# A minibinder on the sheet and helices of a putative endonuclease domain

The surface covered by this binder was a stretch of β-sheet, bordered by helices and loops, on a putative restriction endonuclease domain-containing protein from the Terrabacteria group. It offered a patch of hydrophobic side chains with acidic and basic residues around the rim.

Target sequence: MPLPKENKKYTYADYLTWPEGERYEIIDGVPYMQAAPTWQHQAVLLELSRQFANYLRNKTCMVFTSPFDLRLPEDNNQNDDDVTNVLQPDIVVVCDRSGLRKTGYYGTPDLIVEIVSSSSMRRDKLEKFNIYEKSGVKEYWIVEPEGKIVSVFVLQDSKRYGRPEIYADEDKVKVTIFDDLIIDLKPVFDY

Starting minibinder, 65 residues: MYTEYEKEIIAYIRKYPKRMKRLLKLIKESPEFAEFYLEVYQNAGFKNSEKVFELAEEVLKEEER

In silico complex, binder last:
Amino acid sequence: MPLPKENKKYTYADYLTWPEGERYEIIDGVPYMQAAPTWQHQAVLLELSRQFANYLRNKTCMVFTSPFDLRLPEDNNQNDDDVTNVLQPDIVVVCDRSGLRKTGYYGTPDLIVEIVSSSSMRRDKLEKFNIYEKSGVKEYWIVEPEGKIVSVFVLQDSKRYGRPEIYADEDKVKVTIFDDLIIDLKPVFDY
Amino acid sequence: MYTEYEKEIIAYIRKYPKRMKRLLKLIKESPEFAEFYLEVYQNAGFKNSEKVFELAEEVLKEEER
């Protein structure tokens, strides 16, 4: 990505012109560079994804891992190229396949997992929290690999997440959007 | 005394002390996470979100008695 111009609102069209070797997110039109993941990030990603994928075999819902261009439009009529929220969630679960594109997804996923470092900016975390909440993502997980802690946010009838449920590495987590998926955190944090 | 919301937090801490100990450790070691969780708990109805973490520490000390 070239250096961002002050006050320019960047879109998915802009994102597609950027060099392939650089990974960015666009949050409310502002680009942010993604840091390289740690080995703990990758270990958590792999085991969590395995558990979701095993459950979802032969089911309508699908799970994907980054890289995956998630476009969160302001409304269903916004052109894909004009979208100002372009995210790279670590894990994303979609149950409405009509949002799948040749690359990534256009629309609101049912569940998102973000695996975060202790050094990531608070602004990024809060902005993503607010965007996922506003978009209507039903279930949102923040996973911190160093502390071996999971925060689970479930969208309430008020359309707000509210207080998270906190889990540690000995816990099992019932995934709210499914009737019978239980994630075992012990193998996720086995390091 | 405690608000209804604060009573819910106290009950959660007493039920799951390990979870809260890990959350508090993360908050102490990462200013970025501390600021995020303070905002989240404030938005959930706790007027002074810093007091959420102070309350958690007090209750966890009480559990050790």
């Amino acid at each position: 990505m070239p250096l961002p111009k002050e006050n320019k609102k960047y879109t998915y069209a802009d994102y597609l012109t950027w060099p392939e070797g650089e990974r960015y997110e666009i949050i409310d039109g502002v680009p942010y560079m993604q840091a390289a993941p740690t080995w703990q990030h990758q270990a958590v990603l792999l085991e969590l994804s395995r558990q979701f994928a095993n459950y979802l075999r032969n089911k309508t819902c699908m799970v994907f891992t980054s890289p995956f261009d998630l476009r969160l439009p302001e409304d269903n009529n916004q052109n894909d190229d004009d979208v100002t929220n372009v995210l790279q969630p670590d894990i994303v679960v979609v149950c409405d396949r009509s949002g799948l594109r040749k690359t990534g997804y256009y629309g609101t996923p049912d569940l998102i997992v973000e695996i975060v470092s202790s050094s990531s900016m608070r602004r990024d975390k809060l902005e993503k929290f607010n965007i996922y909440e506003k978009s209507g993502v039903k279930e949102y997980w923040i996973v911190e690999p160093e502390g071996k802690i999971v925060s689970v946010f479930v969208l309430q009838d008020s359309k707000r997440y509210g207080r998270p449920e906190i889990y540690a590495d000995e816990d099992k987590v019932k995934v709210t959007i499914f009737d019978d998926l239980i994630i075992d955190l012990k193998p996720v944090f086995d390091y | 005394m405690y608000t209804e919301y604060e009573k819910e937090i106290i009950a959660y801490i007493r039920k799951y002390p390990k979870r809260m100990k890990r959350l508090l450790k993360l908050i102490k070691e990462s200013p970025e996470f501390a600021e995020f969780y303070l905002e989240v708990y404030q938005n959930a109805g706790f007027k002074n979100s810093e007091k959420v973490f102070e309350l958690a520490e007090e209750v966890l000390k009480e559990e050790e008695r």

The binder's second helix lay against the target's Ile149 and Ile166 and reached an acidic loop, Asp169 to Asp171. Its third helix covered the target's Val116, Phe129 and Phe153 and ended near Arg163. Every residue numbered above 100 here belongs to the target.

All structures and changes in binding described below were predicted by computation, and none was measured. Each mutant was built on, and compared with, the working design, meaning the best design up to that point.

## The third helix and its neighbours

Y12F+N43K altered two separate sites. Binder Tyr12, in the first helix, had hydrogen-bonded to Glu165 and the backbone of Ile166, while Asn43, in the third, only grazed Arg160. The pair was a predicted gain for binding and entered the working design. Phe12 kept no lasting contact with the target, but Lys43 formed a salt bridge with Glu133 and a hydrogen bond to Asn130. These links may have outweighed both the lost tyrosine bonds and the nearby positive charge of Arg160, although neither substitution was tested alone.

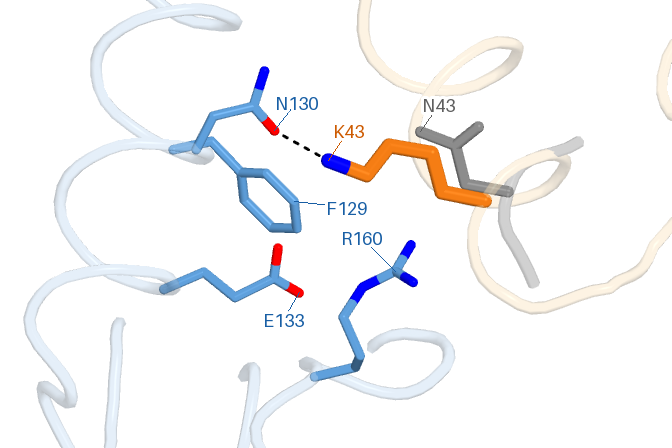
N43K beside target Phe129, Asn130, Glu133 and Arg160, with the old side chain in gray, the new one in orange and target residues in blue. In every panel, a dashed line is a polar contact in that particular model; only those that persist from model to model count as bonds in the text.

V40A trimmed a binder valine that rested against Phe129 and Phe153. Predicted affinity held, and the working design kept its valine. Alanine still reached both target rings, and binder Lys43 now leaned on Phe129 too, which may explain why the missing methyl groups cost so little.

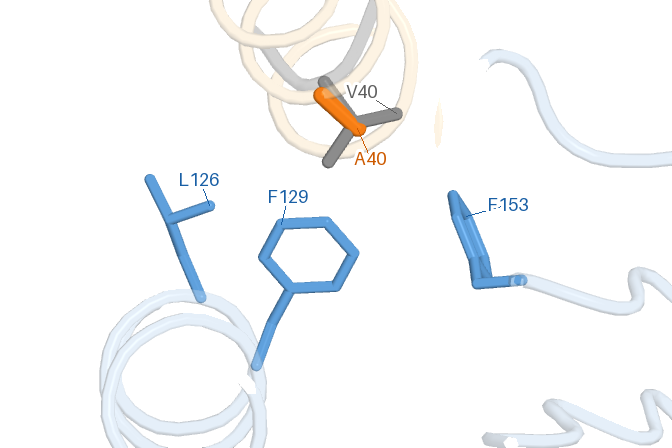
V40A with target Leu126, Phe129 and Phe153.

F33Y added a hydroxyl to a binder ring nestled among Val116, Ser117, Ser118, Met121 and Glu144. With it in place, modelled binding was weaker than for the working design. Tyrosine kept all those neighbours and even gained a hydrogen bond to the backbone of Ser117, so the contacts did not explain the loss. One possibility is that the new bond failed to repay the cost of stripping water from the hydroxyl.

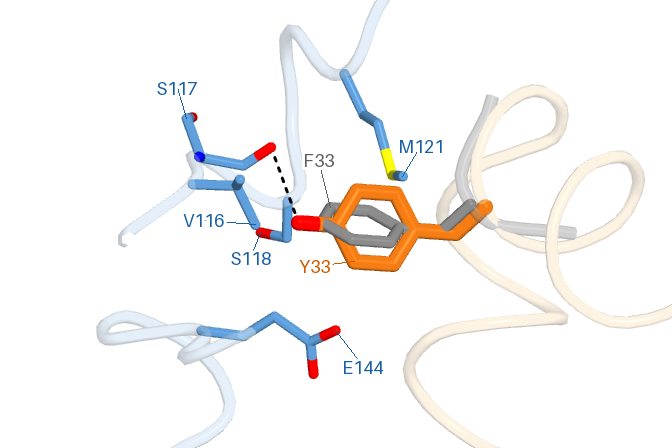
F33Y among target Val116, Ser117, Ser118, Met121 and Glu144.

E32R+Y37F reversed the charge of binder Glu32, which lay against Met121, and removed the hydroxyl through which Tyr37 bonded to Ser151. Predicted binding worsened sharply. Arg32 still touched Met121, but Phe37 had no stable partner, and binder Phe33 and Phe36 lost part of their hydrophobic packing. The Ser151 bond may have helped seat the helix, though the charge reversal could also have contributed.

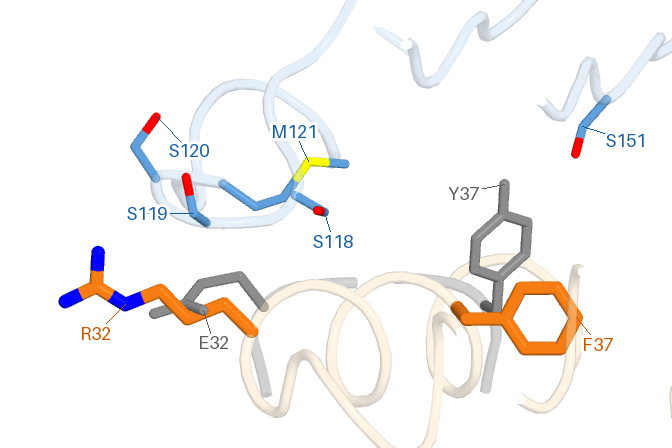
E32R+Y37F with target Ser118 to Met121 and Ser151.

L26M+E32D replaced binder Leu26, a second-helix residue touching Glu144, and shortened Glu32 beside Met121. When these substitutions were applied, computed binding went down. Met26 met Gly147 instead, and Asp32 stayed on Met121. Binder Glu35 and Glu39 gained salt bridges to Arg122, while Phe33 slipped from Val116 and Ser118, and Phe36 from Met121. Ion pairs at the rim were probably poor compensation for that packing, but the two substitutions could not be judged separately.

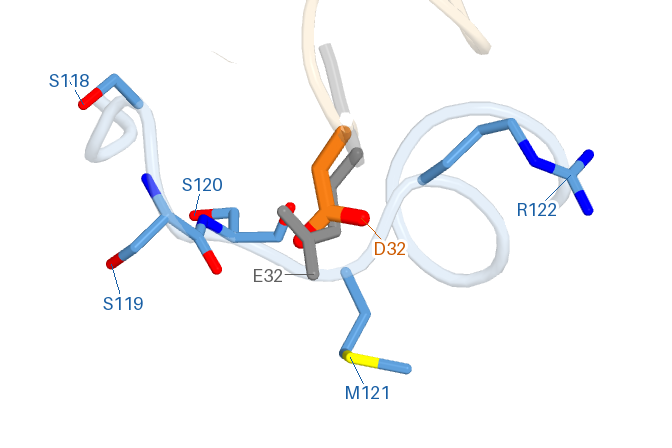
E32D alongside target Ser118 to Arg122.

## The strands and their flanking loops

R22F put an aromatic ring in place of a binder arginine that paired with Asp169, touched Ala168 and hydrogen-bonded to the backbone of Lys148. The target was predicted to find this mutant a far looser partner. No reliable bound arrangement emerged, so there were no new contacts to inspect. Phenylalanine can supply neither a charge nor a side-chain hydrogen bond, and losing both was the likely cause.

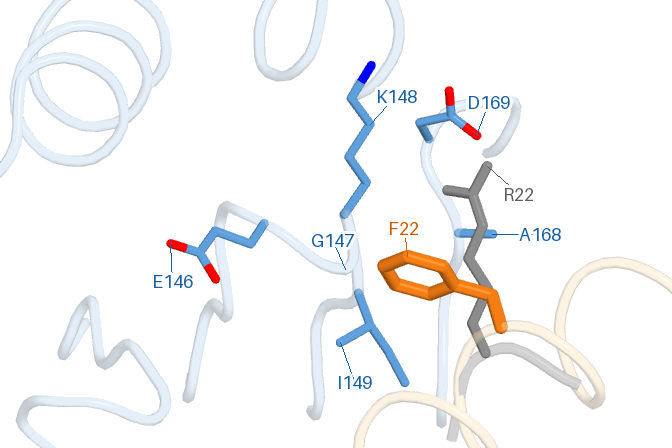
R22F laid onto the earlier design's pose, near target Glu146 to Ile149, Ala168 and Asp169.

Y37L changed the binder tyrosine bonded to Ser151, this time alone. It was a predicted loss for binding. Leucine merely brushed Pro164, and other contacts loosened, including binder Leu23 on Ile149 and Phe33 on Val116. Both replacements for Tyr37 lacked its hydroxyl and both appeared in weaker mutants, suggesting that this site favored a long side chain with a polar tip.

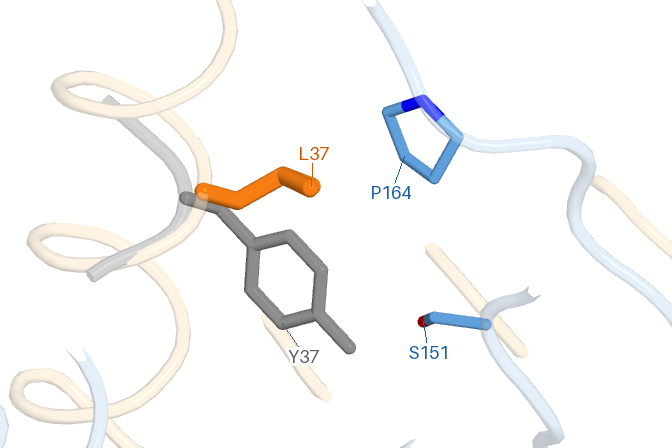
Y37L with target Ser151 and Pro164.

F46D placed an acid in the loop after the binder's third helix, where Phe46 had lain against Arg163. Computed affinity stayed about level, and the substitution was not adopted. Asp46 formed a salt bridge with the same target arginine. Arginine can pair with either a ring face or a carboxylate, and in this setting the two seemed of similar worth.

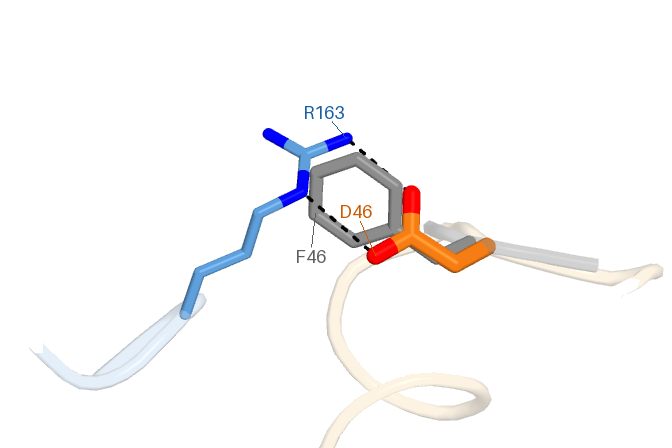
F46D next to target Arg163.

R19L removed a binder arginine that lay along Ile166 and Tyr167, bonded to the Ile166 backbone and paired with Asp171. With leucine there, predicted binding was far weaker than for the working design, and the binder could not be placed with confidence. As with Arg22, a purely hydrophobic replacement probably could not satisfy a site that offered backbone hydrogen bonding and negative charge.

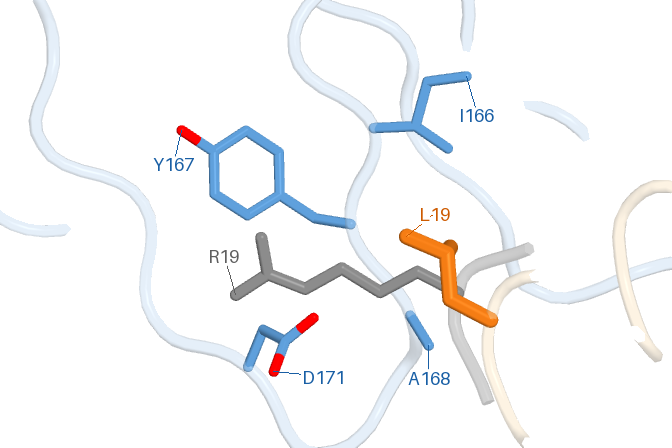
R19L with target Ile166, Tyr167, Ala168 and Asp171.

## The hydrophobic patch and its serine edge

F33D exchanged the binder ring between Val116, Met121 and Glu144 for a short acid. Modelled binding worsened greatly, and the position of the binder became uncertain. Aspartate would be expected to leave the hydrophobic surface uncovered and to repel the target's Glu144. Together with F33Y, this suggested a preference for a large side chain with no polar group.

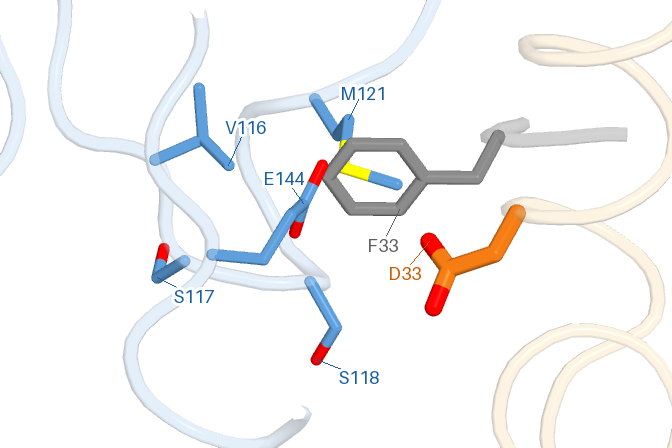
F33D with target Val116, Ser117, Ser118, Met121 and Glu144.

L23A cut back the binder leucine seated on Ile149 and Ile166. Once it was applied, predicted binding went down steeply. Alanine scarcely reached either isoleucine, and binder Arg19 lost its packing against Ile166. The substitution probably left a gap in the interface. V40A made a useful contrast, since alanine at that position had still reached its partners.

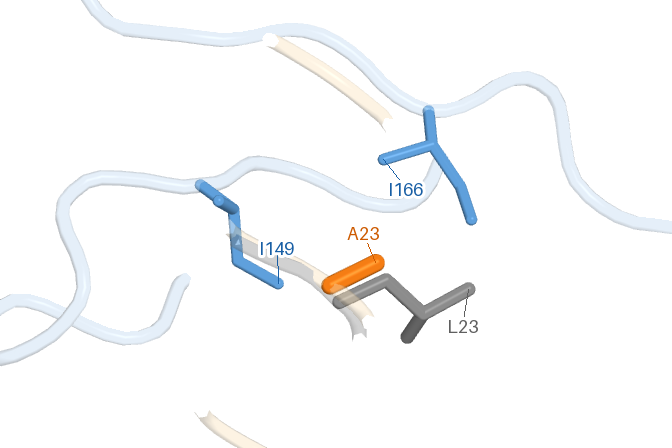
L23A opposite target Ile149 and Ile166.

S30A removed a hydroxyl from the loop joining the binder's second and third helices, where Ser30 made only glancing contact with Ser118. The mutant was computed to be a much looser partner for the target. Ala30 made no persistent contact, binder Phe33 lost Ser118, and Phe46 lost Arg163. These changes hardly accounted for so large an effect. Serine often caps a helix or steadies a turn, so it may have been supporting the binder's own shape.

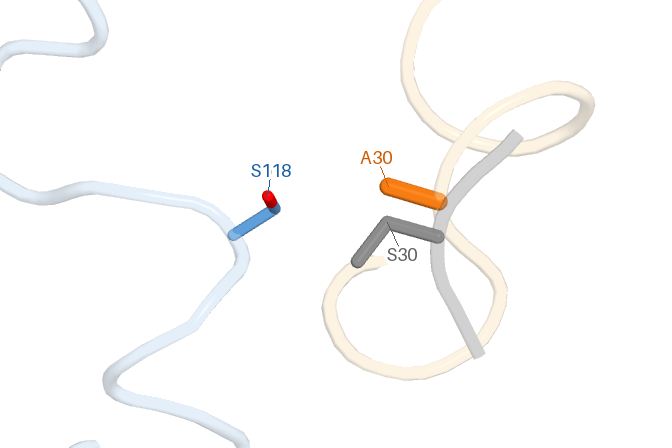
S30A near target Ser118.

## Around target Arg163 and the adjoining sheet

Y5R changed a tyrosine in the binder's first helix that had no consistent contact with the target. It was a predicted gain for binding and was carried forward with Y12F+N43K. Arg5 had no regular target partner either, and the only new contact was between binder Arg22 and Ile149. The contacts left the gain unexplained, although an indirect effect on charge balance or helix position was possible.

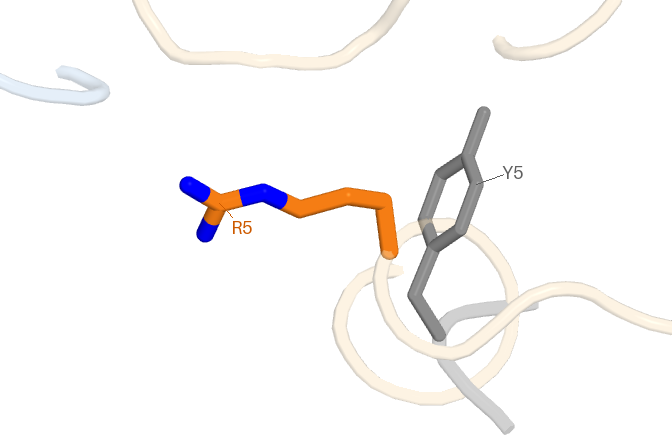
Y5R on the binder, with no target residue close enough to be drawn.

F46Y added a hydroxyl to the binder ring resting on Arg163. Expected affinity held, and Phe46 stayed in the working design. Tyrosine kept the packing and added a hydrogen bond to Arg163, but binder Glu8 lost a salt bridge to that arginine. One polar interaction may simply have replaced another.

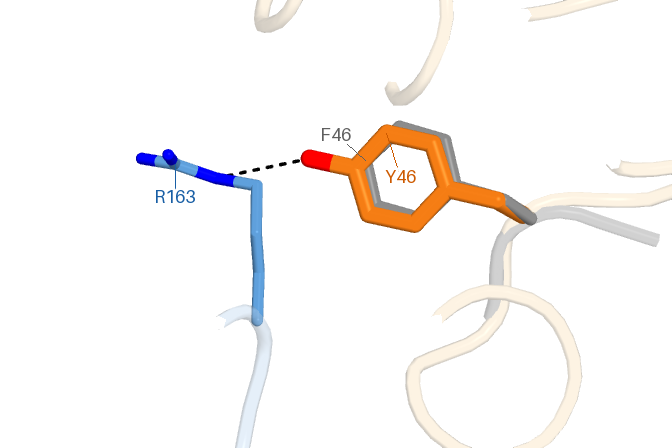
F46Y next to target Arg163.

L23F enlarged the binder side chain on Ile149 and Ile166. With it in place, computed binding was weaker than for the working design. The ring touched both isoleucines, yet binder Arg22 came away from Ala168, and Ala44 from Arg163. The extra bulk may have propped the surfaces apart. With alanine apparently too small and phenylalanine too large, fit seemed to matter as well as hydrophobicity.

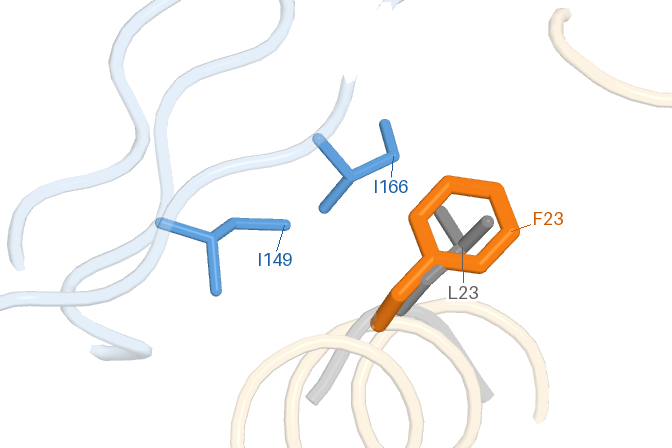
L23F opposite target Ile149 and Ile166.

Y41R introduced a positive charge where binder Tyr41, in the third helix, had packed against Arg163 and Pro164. Predicted binding worsened. Arg41 lost that packing and sat close to the like charge of Arg163. Binder Glu8 also lost its salt bridge, and Arg19 its hold on Ile166. Repulsion and the missing ring probably both contributed.

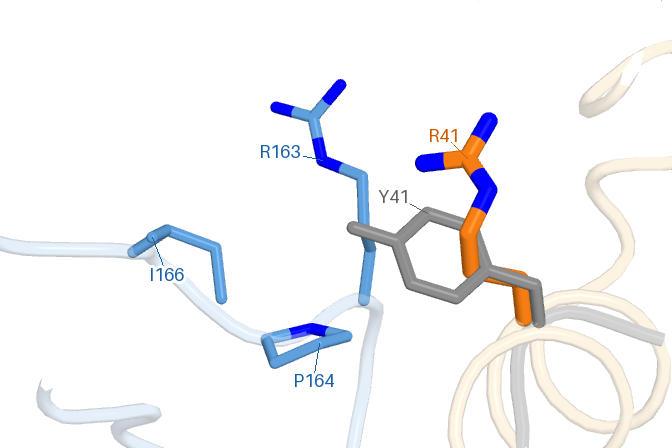
Y41R with target Arg163, Pro164 and Ile166.

F46D again replaced the binder ring on Arg163, now in a working design that carried Arg5. When it was applied here, predicted binding went up, and the substitution was kept. Asp46 formed its salt bridge to Arg163 as before, while binder Glu8 gave up its own, and Arg5 settled against Arg163 despite their shared charge. The aspartate may have made that close approach of two arginines tolerable. The two F46D mutants suggested that a substitution's value can depend on the sequence around it.

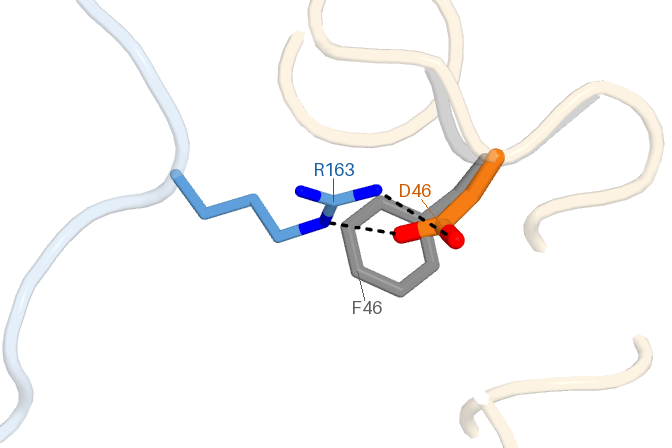
F46D beside target Arg163.

## The interface as a whole

The best design overall carried Y5R+Y12F+N43K+F46D. It was predicted to bind far better than the starting design, and its interface was modelled with confidence.

Final sequence: MYTEREKEIIAFIRKYPKRMKRLLKLIKESPEFAEFYLEVYQKAGDKNSEKVFELAEEVLKEEER

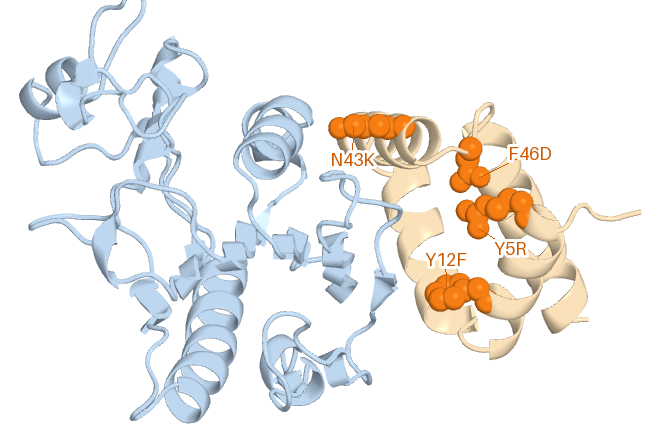
The whole final complex, with the target in pale blue, the binder in pale orange and the side chains that differ from the start as orange spheres.

The predictions favored preserving the centre of the interface. On the binder's second helix, that meant arginines at 19 and 22 to engage the target's backbone and acidic loop, and a medium-sized leucine at 23 for the two isoleucines. They also favored serine at 30 in the connecting loop and, on the third helix, phenylalanine at 33, tyrosine at 37 to reach Ser151, and tyrosine at 41 against Arg163 and Pro164. Binder Phe36 packed broadly across the hydrophobic patch but was never substituted, while position 40 accepted either valine or alanine.

The predicted gains came at the rim: lysine at binder position 43, facing Glu133 and introduced together with Phe12, then arginine at 5, and aspartate at 46 facing Arg163 once Arg5 was present. The predictions disfavored hydrophobic replacements for Arg19 or Arg22, polar groups at 33, shrinking or enlarging Leu23, dropping the hydroxyl-bearing residues at 30 or 37, and placing a positive charge at 41 beside the target's Arg163.